# Fitting a nanobody to ribosomal protein S12

A surface that mixes oily side chains with charges and exposed backbone poses a chemical problem: a binder must cover the nonpolar parts while replacing the hydrogen bonds that polar groups lose when water is displaced. Here that surface spans helices, loops and strands of the 40S ribosomal protein S12 from Piroplasmida, and the binder is a 114-residue nanobody. Every structure and every effect on binding described here is a computational prediction, not a measurement.

Target sequence: MAEDGSPEVINYMDEDEHVTDLSTAIQKVLLFSLSHGGLVRGLHEVAKALDSKTAQVCFLSKGCSEPAYVKLVQALCKEHSIPLIETDVDSKTLGQWSGLCKYDIEGKPRKIVGATSVAVKDFGEESEALVFLQKHISKLKK

Starting nanobody: DVQLQESGGGLVQAGGSLRLSCAASGSLTSMFFVGWWRQAPGKEREFVARINIIGDIDLADSVKGRFTISIDSAENTLALQMNRLKPEDTAVYYCFATWGRTYWGQGTQVTVSS

In silico complex, binder last:
């Protein structure tokens, strides 16, 4: 509620961070899905996963680099009742979170390929991020 | 873990009706998807119907107009009402629920005689 005016001291002893926003939840969900082999990347491959009903959720960057493709993804998700999450995360960041990049010896990302959309076939592990995402999607109920 | 138990399978004449039920140990309305797949002998599993977490329903083209899927949230059961059954509907029907991963029931046999 009210807080004092003292500078906040950040404790770095525990690196496990709670999921407090949608972007963090998306990033962690993509990490777990990728690690488990359940993440679909690429324009054609995403469309196939949506059309075949093998995707459980689809993420779409609101950055409009391919309007016809965006409309296709939206239509496929609606047709097959696949939850579609349109995020403020740009396509370059979404690509990076989806493993569409290489990392140099210093750990910096290189050769980042943007992703307008990604689809999840398998979330891998249950996680705080997945619970956050589930609650977000549930609020879309009519 | 979600545990699923199907019931209601059996033998029925073509043109008849059958109602499958699936009881779950976890809340069905909290799952990303709940639904039914089926598998005839020697064939791959075939999608039948599902409800997503928002409540949207998706039905395979082969069953549209004949099958209805619903959740009874009070009983926490998933139902598949199958009308105007055809011999082609003969299969083992599997209930499924998706949360983190997909959980399957043991299956219930539906046989439609001509």
């Amino acid at each position: 509620m009210a807080e004092d005016g003292s500078p906040e001291v950040i404790n770095y002893m525990d690196e496990d961070e709670h999921v407090t926003d949608l972007s963090t939840a998306i990033q962690k969900v993509l990490l777990f899905s990728l690690s488990h082999g359940g993440l679909v990347r690429g324009l054609h491959e995403v469309a196939k996963a949506l059309d075949s009903k093998t995707a459980q959720v689809c993420f779409l960057s609101k950055g409009c680099s391919e309007p016809a493709y965006v409309k296709l993804v939206q239509a496929l998700c609606k047709e097959h009742s696949i939850p579609l999450i349109e995020t403020d995360v740009d396509s370059k960041t979404l690509g990076q979170w989806s493993g569409l990049c290489k990392y140099d010896i210093e750990g910096k990302p290189r050769k980042i390929v943007g992703a307008t959309s990604v689809a999840v076939k398998d979330f891998g592990e249950e996680s705080e991020a997945l619970v956050f995402l589930q609650k977000h999607i549930s609020k879309l109920k009519k | 873990d979600v545990q699923l138990q199907e019931s209601g399978g059996g033998l029925v004449q073509a043109g008849g009706s059958l109602r499958l039920s699936c009881a779950a140990s976890g809340s069905l309305t909290s799952m990303f998807f709940v639904g039914w797949w089926r598998q005839a002998p020697g064939k791959e599993r075939e999608f039948v119907a599902r409800i997503n977490i928002i409540g949207d329903i998706d039905l395979a083209d082969s069953v549209k107009g004949r099958f209805t899927i619903s959740i009874d949230s009070a009983e926490n059961t998933l139902a598949l009402q199958m009308n105007r059954l055809k011999p082609e509907d003969t299969a083992v029907y599997y209930c499924f629920a998706t949360w983190g991963r997909t959980y399957w029931g043991q299956g219930t046999q539906v046989t439609v005689s001509s």

Residues are numbered sequentially along each chain, not by an antibody scheme. Mutations are always in the nanobody, and target residues are labelled as such. Each trial is built on and compared with the working design, the best so far.

Initially, the nanobody's three binding loops, CDR1, CDR2 and CDR3, all reach the target helix that runs from Glu126 to Ser138. Framework Phe47 lies against target Lys53, and Arg50 in CDR2 hydrogen-bonds to the backbone of target Lys53 and His80.

## Trial 1: Ile53Lys + Asp58Gln

In CDR2, Ile53 packs against target Gln134 and Ile137, while Asp58 touches target His80 and forms a salt bridge with target Lys53. The predicted effect of replacing both is negative, and the starting nanobody remains the working design. The variant has no reliable placement on the target. Putting a charge on a nonpolar contact could be responsible, as could removing the ion pair.

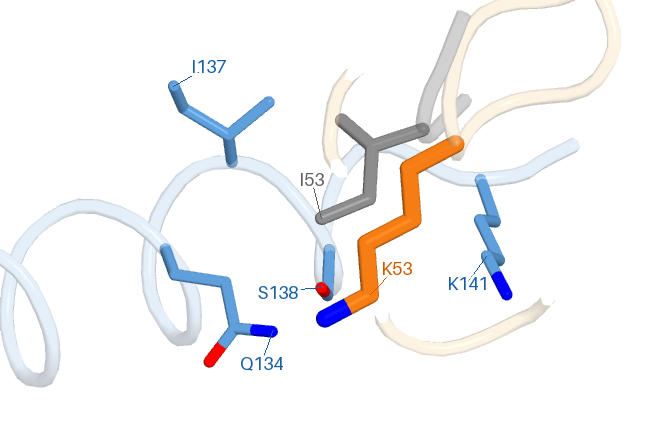
Ile53Lys near target Gln134 and Ile137, overlaid on the earlier pose, with the old side chain gray, the new one orange and target residues blue. Here and below, any dashes link polar atoms that lie close in one sampled model; the text goes by what most predictions agree on, which may be fewer bonds.

## Trial 2: Phe32Ile + Asn52Gly + Thr98Leu

Phe32 in CDR1 rests on target Phe123, Leu130, Gln134 and Ile137. Asn52 in CDR2 hydrogen-bonds to the backbone of target Ser81, and Thr98 in CDR3 touches target Gln56. Together the mutations are predicted to destabilize the complex, and they are dropped. With the binding geometry uncertain, the loss of an aromatic ring and the loss of polar groups are both plausible causes.

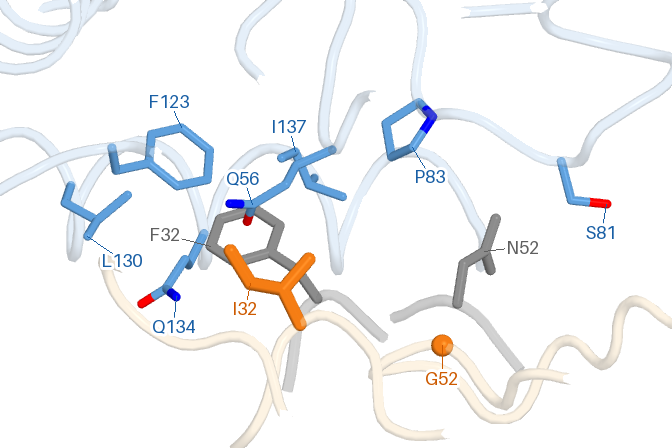
Phe32Ile and Asn52Gly with target Ser81, Phe123, Leu130 and Ile137.

## Trial 3: Trp99Ile

Trp99 in CDR3 lies across target Glu126, Leu130, Val131 and Gln134, and hydrogen-bonds to that glutamate. Isoleucine has a negative predicted effect, so tryptophan stays. No dependable pose emerges, but this single mutation suggests that hydrophobicity alone is insufficient. Isoleucine has neither the broad face of the indole ring nor its NH donor.

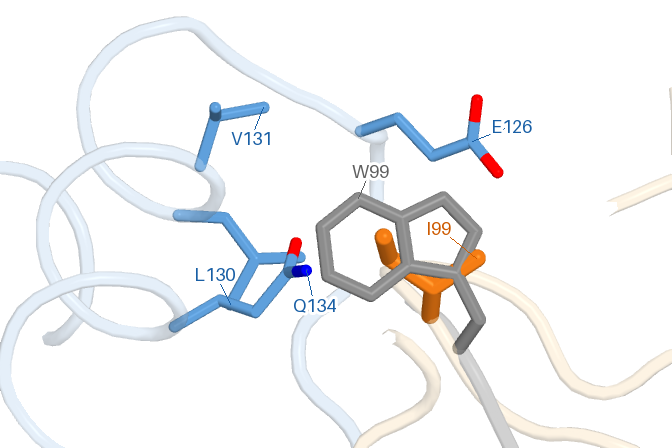
Trp99Ile beside target Glu126, Leu130, Val131 and Gln134.

## Trial 4: Ser30Ile + Phe32Pro + Ile54Phe

Ser30 in CDR1 makes a backbone hydrogen bond to target Gln134, near the patch covered by Phe32. Ile54 in CDR2 meets target Ile137, Leu140 and Lys141. The combination is predicted to destabilize the complex and is discarded. Its position on the target is unresolved. Proline may distort CDR1, or the larger residues at 30 and 54 may crowd the helix.

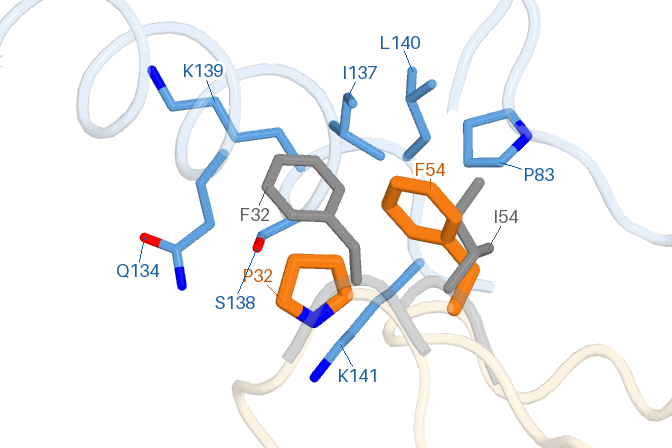
Ile54Phe and Phe32Pro, overlaid on the earlier pose, near target Gln134, Ile137 and Leu140.

## Trial 5: Phe32Tyr + Asn52Tyr

Tyrosine replaces both Phe32, on the nonpolar patch around target Phe123, and Asn52, the partner of the target Ser81 backbone. The predicted effect is negative, leaving the working design unchanged. New contacts cannot be assigned with confidence. A hydroxyl at 32 might be buried without a partner, or a ring at 52 might not fit where a small amide does.

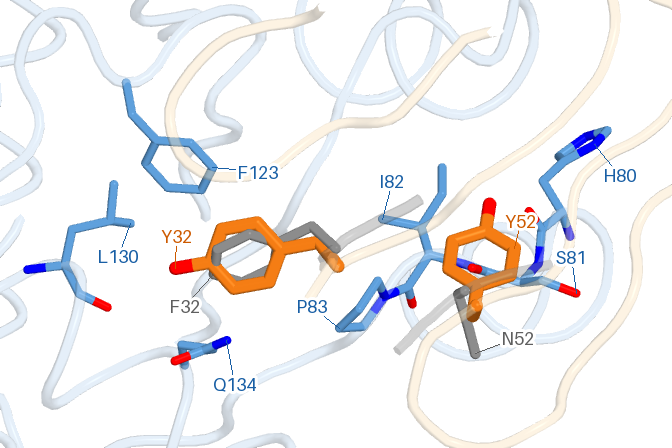
Phe32Tyr and Asn52Tyr, overlaid on the earlier pose, with target Ser81, Phe123 and Leu130.

## Trial 6: Phe33His

Phe33 in CDR1 packs against Gln56, on a target strand. Histidine is predicted to stabilize the complex greatly, and this variant becomes the working design.

His33 retains the packing and adds a hydrogen bond to the backbone of target Gln56, while Ile54 gains contact with target Pro83. The likely explanation is that imidazole remains a flat ring yet can satisfy a backbone polar group, which a phenyl ring can only cover.

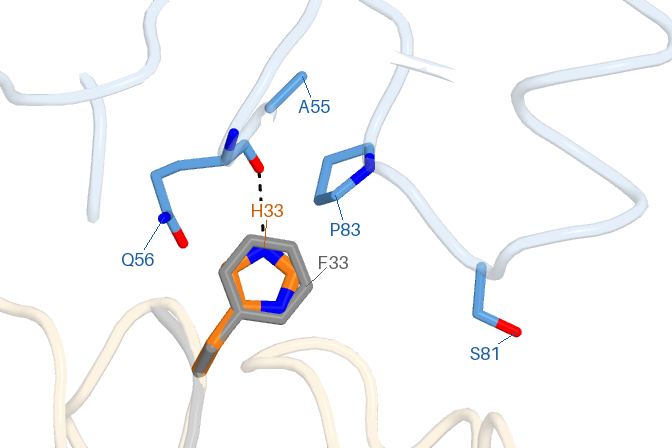
Phe33His beside target Ala55 and Gln56, with the old binder overlaid on the new pose.

## Trial 7: Ile54Gly + Thr98Asn

Ile54 now touches target Pro83, Ile137, Leu140 and Lys141, and Thr98 lies against target Gln56. The predicted effect is strongly negative, and neither mutation is kept. Asn98 still reaches target Gln56, but Gly54 only grazes target Lys141. Lost hydrophobic packing at 54 is the more visible cause, although the mutations are not tested separately.

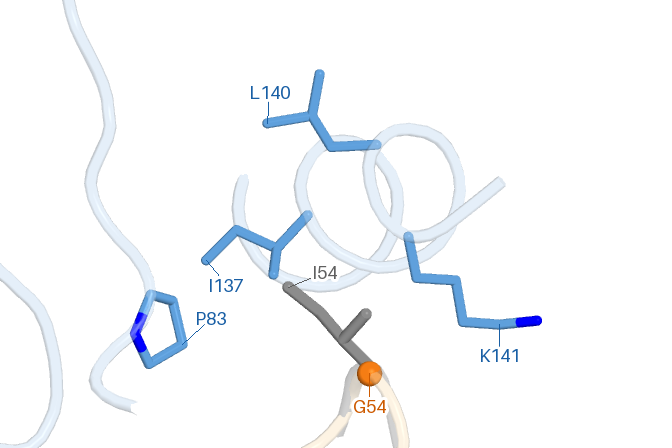
Ile54Gly with target Pro83, Ile137, Leu140 and Lys141.

## Trial 8: Asp56Glu + Asp58Ile + Gly100Thr

Asp56 in CDR2 brushes target Ser81, and Asp58 pairs with target Lys53. Gly100 in CDR3 forms backbone-to-backbone hydrogen bonds with target Phe123 and Gly124. This set is predicted to stabilize the complex, and all three mutations enter the working design.

Glu56 remains peripheral, and Ile58 packs on target Lys53 and His80 without a salt bridge. Thr100 keeps the backbone bonds and adds packing on target Glu125 and Glu126. Elsewhere, Ile53 reaches target Ser138 and Ile54 leaves target Pro83. The new packing at 100 may outweigh the lost ion pair, but no one mutation can be credited.

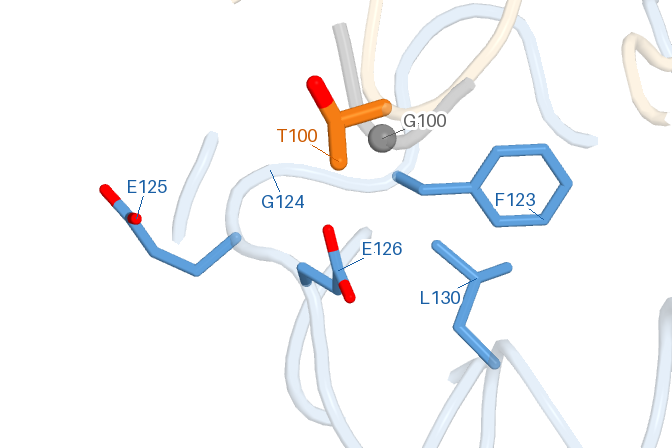
Gly100Thr along target Phe123, Gly124, Glu125 and Glu126.

## Trial 9: His33Leu + Ile57Ser + Thr100Tyr

His33 bonds to the backbone of target Gln56, Ile57 in CDR2 skims target Ser81, and Thr100 follows the target loop from Phe123 to Glu126. A large destabilization is predicted, so the working design stands.

Ser57 remains marginal. Leu33 packs without a hydrogen bond, and Tyr100 still lies on the loop but loses the backbone bond to target Gly124. Phe32 also gives up a contact with target Val57. The missing hydrogen bonds probably contribute to the penalty.

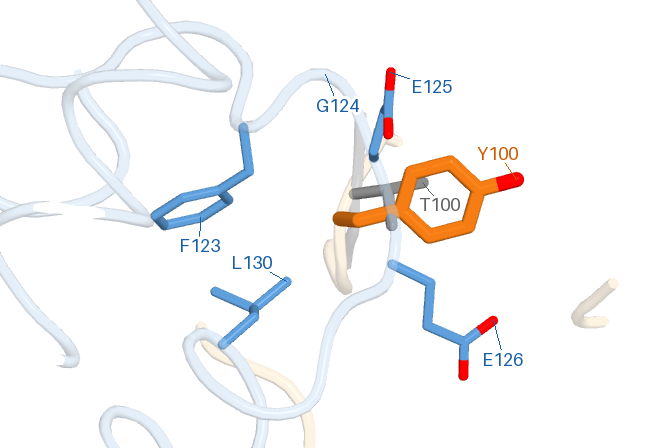
Thr100Tyr beside the target loop from Phe123 to Glu126.

## Trial 10: Ser30Asn + Ile58Pro + Arg101Thr

Ser30 bonds through its backbone to target Gln134, Ile58 packs on target Lys53 and His80, and Arg101 in CDR3 only just reaches target Gln56 and Asp122. The predicted effect is negative, and the set is dropped.

Asn30 preserves the backbone bond, Thr101 hydrogen-bonds to target Asp122, and Ile54 and Glu56 gain packing. Pro58, however, leaves both former partners for target Ser81. That shift, or proline's constraint on the backbone, may outweigh the gains.

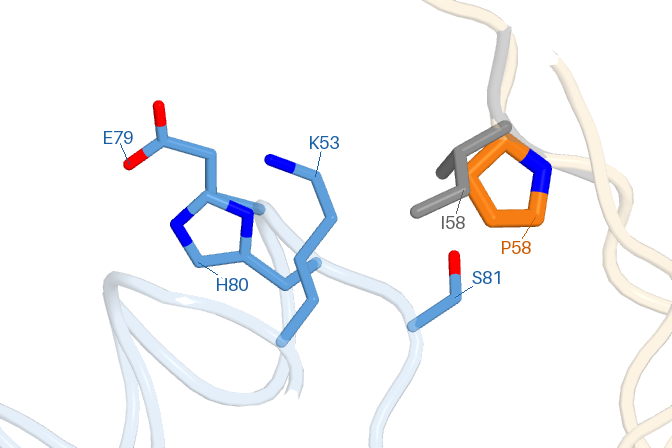
Ile58Pro with target Lys53, His80 and Ser81.

## Trial 11: Phe32Leu + Ile53Leu

Phe32 covers target Val57, Phe123, Leu130, Gln134 and Ile137, while Ile53 lies on target Gln134, Ile137 and Ser138. Although both replacements are conservative, they are predicted to destabilize the complex severely and are not retained. Leu53 keeps its partners, whereas Leu32 holds only target Phe123. This points to position 32, where leucine seems too small to span the patch.

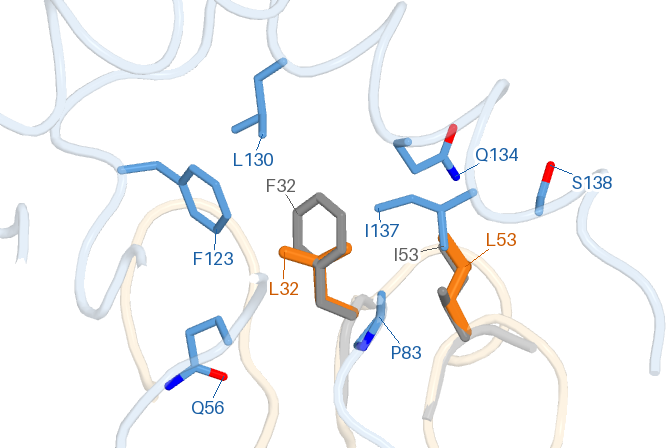
Phe32Leu and Ile53Leu with target Phe123, Leu130, Gln134 and Ile137.

## Trial 12: Gly26Gln + Ile53Val + Thr100Asp

Gly26 in CDR1 has no persistent target contact. Ile53 sits on the helix, and Thr100 packs on target Glu125 and Glu126. The predicted effect is large and negative, so the original residues stay.

Gln26 remains off the interface, and Val53 no longer reaches target Ser138. Asp100 keeps its contacts but brings a negative charge next to the target's glutamates, making repulsion a likely contributor. Trp99 also loses its hydrogen bond to target Glu126, and Ile58 its contact with target Lys53.

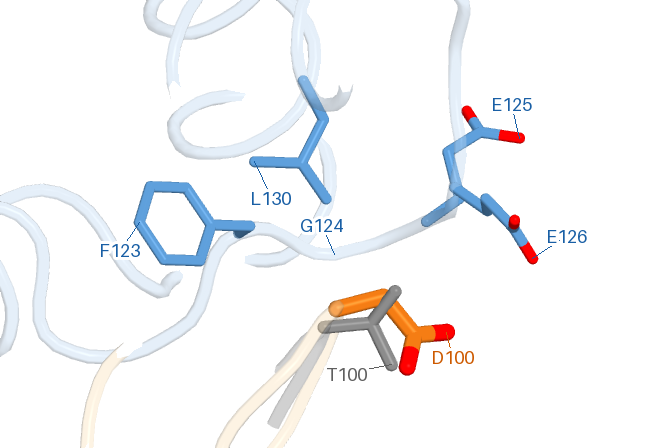
Thr100Asp beside target Glu125 and Glu126.

## Trial 13: Ile57Val

Ile57 makes only glancing contact with target Ser81. The predicted effect of shortening it is essentially neutral, and the working design keeps isoleucine. Val57 is equally peripheral, so the removed carbon probably contributes little to the interface.

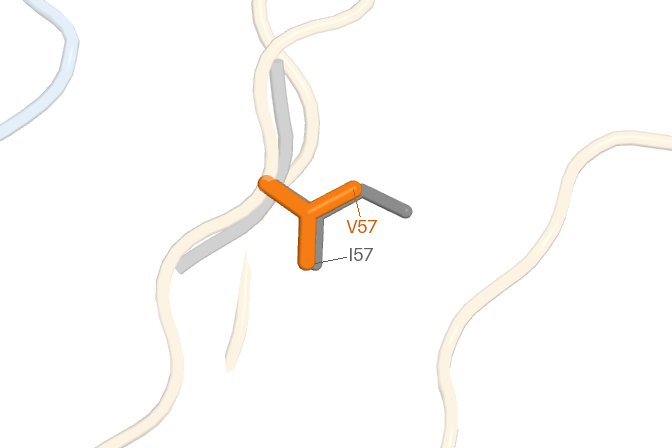
Ile57Val, with no target residue near enough to be drawn.

## Trial 14: His33Asn + Trp99His

His33 packs on target Gln56 and bonds to its backbone, while Trp99 covers the helix and bonds to target Glu126. The pair is predicted to destabilize the complex substantially and is set aside.

Asn33 hydrogen-bonds to target Gln56, and His99 to target Glu126 and Gln134. Yet the packing at 33 disappears, His99 leaves target Leu130 and Val131, and Phe32, Ile53 and Ile58 each lose contact area. Hydrogen bonds apparently cannot make up for the surface left uncovered.

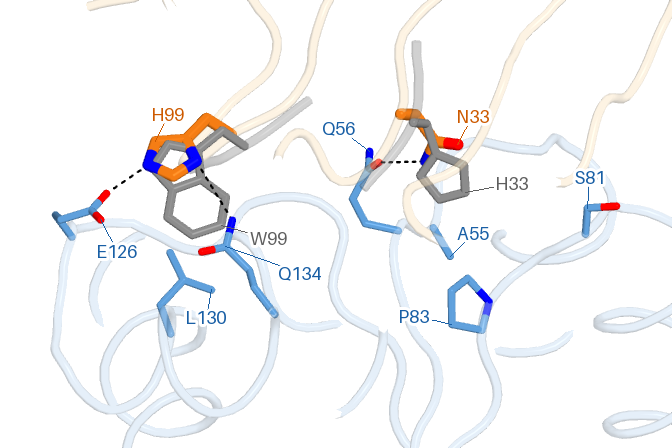
Trp99His and His33Asn with target Gln56, Glu126, Leu130 and Gln134.

## Trial 15: Ile58Asp + Thr100Ala

Ile58 rests on target Lys53 and His80, and Thr100 combines backbone bonds with packing on target Glu125 and Glu126. The predicted effect is positive, and both mutations join the working design.

Asp58 restores the original salt bridge, while Ala100 preserves threonine's contacts with only a methyl group. Ile57 gains a backbone hydrogen bond to target Ser81, and Arg101 now packs on target Gly124 and forms a salt bridge with target Asp122. Charge pairing and a closer fit of CDR3 may both help. The earlier gain with Ile58 may therefore have come from its companion mutations.

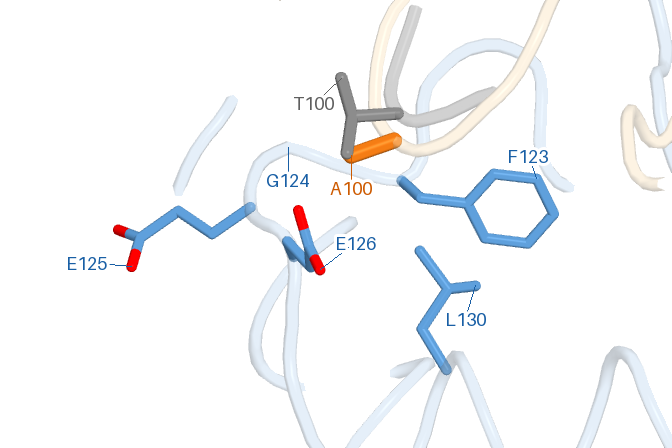
Thr100Ala along the target loop from Phe123 to Glu126.

## Trial 16: Phe32Met

Phe32 still spans target Val57, Phe123, Leu130, Gln134 and Ile137. Methionine is predicted to destabilize the complex, so phenylalanine is retained.

Met32 loses target Val57 and Leu130. Ile54 regains target Pro83, but Thr98 loses a hydrogen bond to target Gln56, and Arg101 its salt bridge. A flexible chain seems to fill this patch less well than a rigid ring, with consequences that extend to CDR3.

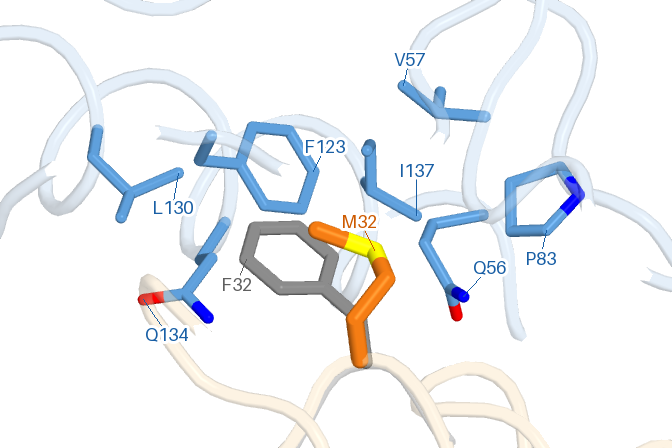
Phe32Met among target Val57, Phe123, Leu130 and Ile137.

## Trial 17: Ser30Ala + Asn52Val + Asp58Tyr

Ser30 bonds through its backbone to target Gln134, Asn52 bonds to the backbone of target Ser81, and Asp58 pairs with target Lys53. The predicted effect is strongly negative, and the working design is unchanged. No trustworthy pose remains to explain the result, though valine cannot replace the amide's hydrogen bonding and tyrosine puts bulk where a charge was.

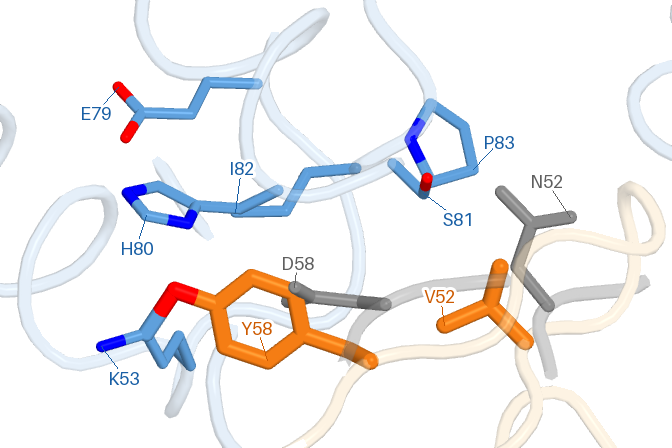
Asp58Tyr and Asn52Val near target Lys53, His80 and Ser81.

## The final design

The best design comes from trial 15 and differs from the start by Phe33His + Asp56Glu + Gly100Ala. Its interface is modelled with confidence, and its predicted binding is far better than that of the starting nanobody.

Final nanobody: DVQLQESGGGLVQAGGSLRLSCAASGSLTSMFHVGWWRQAPGKEREFVARINIIGEIDLADSVKGRFTISIDSAENTLALQMNRLKPEDTAVYYCFATWARTYWGQGTQVTVSS

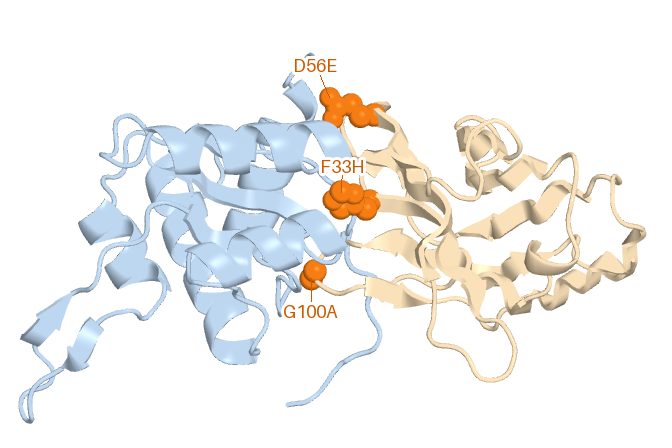
The final complex, with the target pale blue, the nanobody pale orange and side chains that differ from the start as orange spheres.

## What this target wants from a binder

The predictions favor broad aromatic side chains on the target's nonpolar patch: phenylalanine at 32, and tryptophan at 99, which also bonds to target Glu126. At 33 they favor histidine, which both packs on target Gln56 and bonds to its backbone. Single mutations support each of these choices.

The remaining preferences are inferred from combined mutations and modelled contacts. Isoleucines at 53 and 54 cover the target helix near Ile137. Arg50 and Asn52 engage target backbone, and Asp58 and Arg101 pair with target Lys53 and Asp122, respectively. Position 100 appears to suit a small, uncharged side chain that preserves the backbone bonds to target Phe123 and Gly124. The side chains at 56 and 57 are peripheral.

The predictions disfavor aliphatic substitutes at 32 and 99, and probably also loss of the side chain at 54, proline at 58, and bulk or negative charge at 100. Hydrogen bonds are favored where they add to existing packing, and appear to be a poor substitute for it.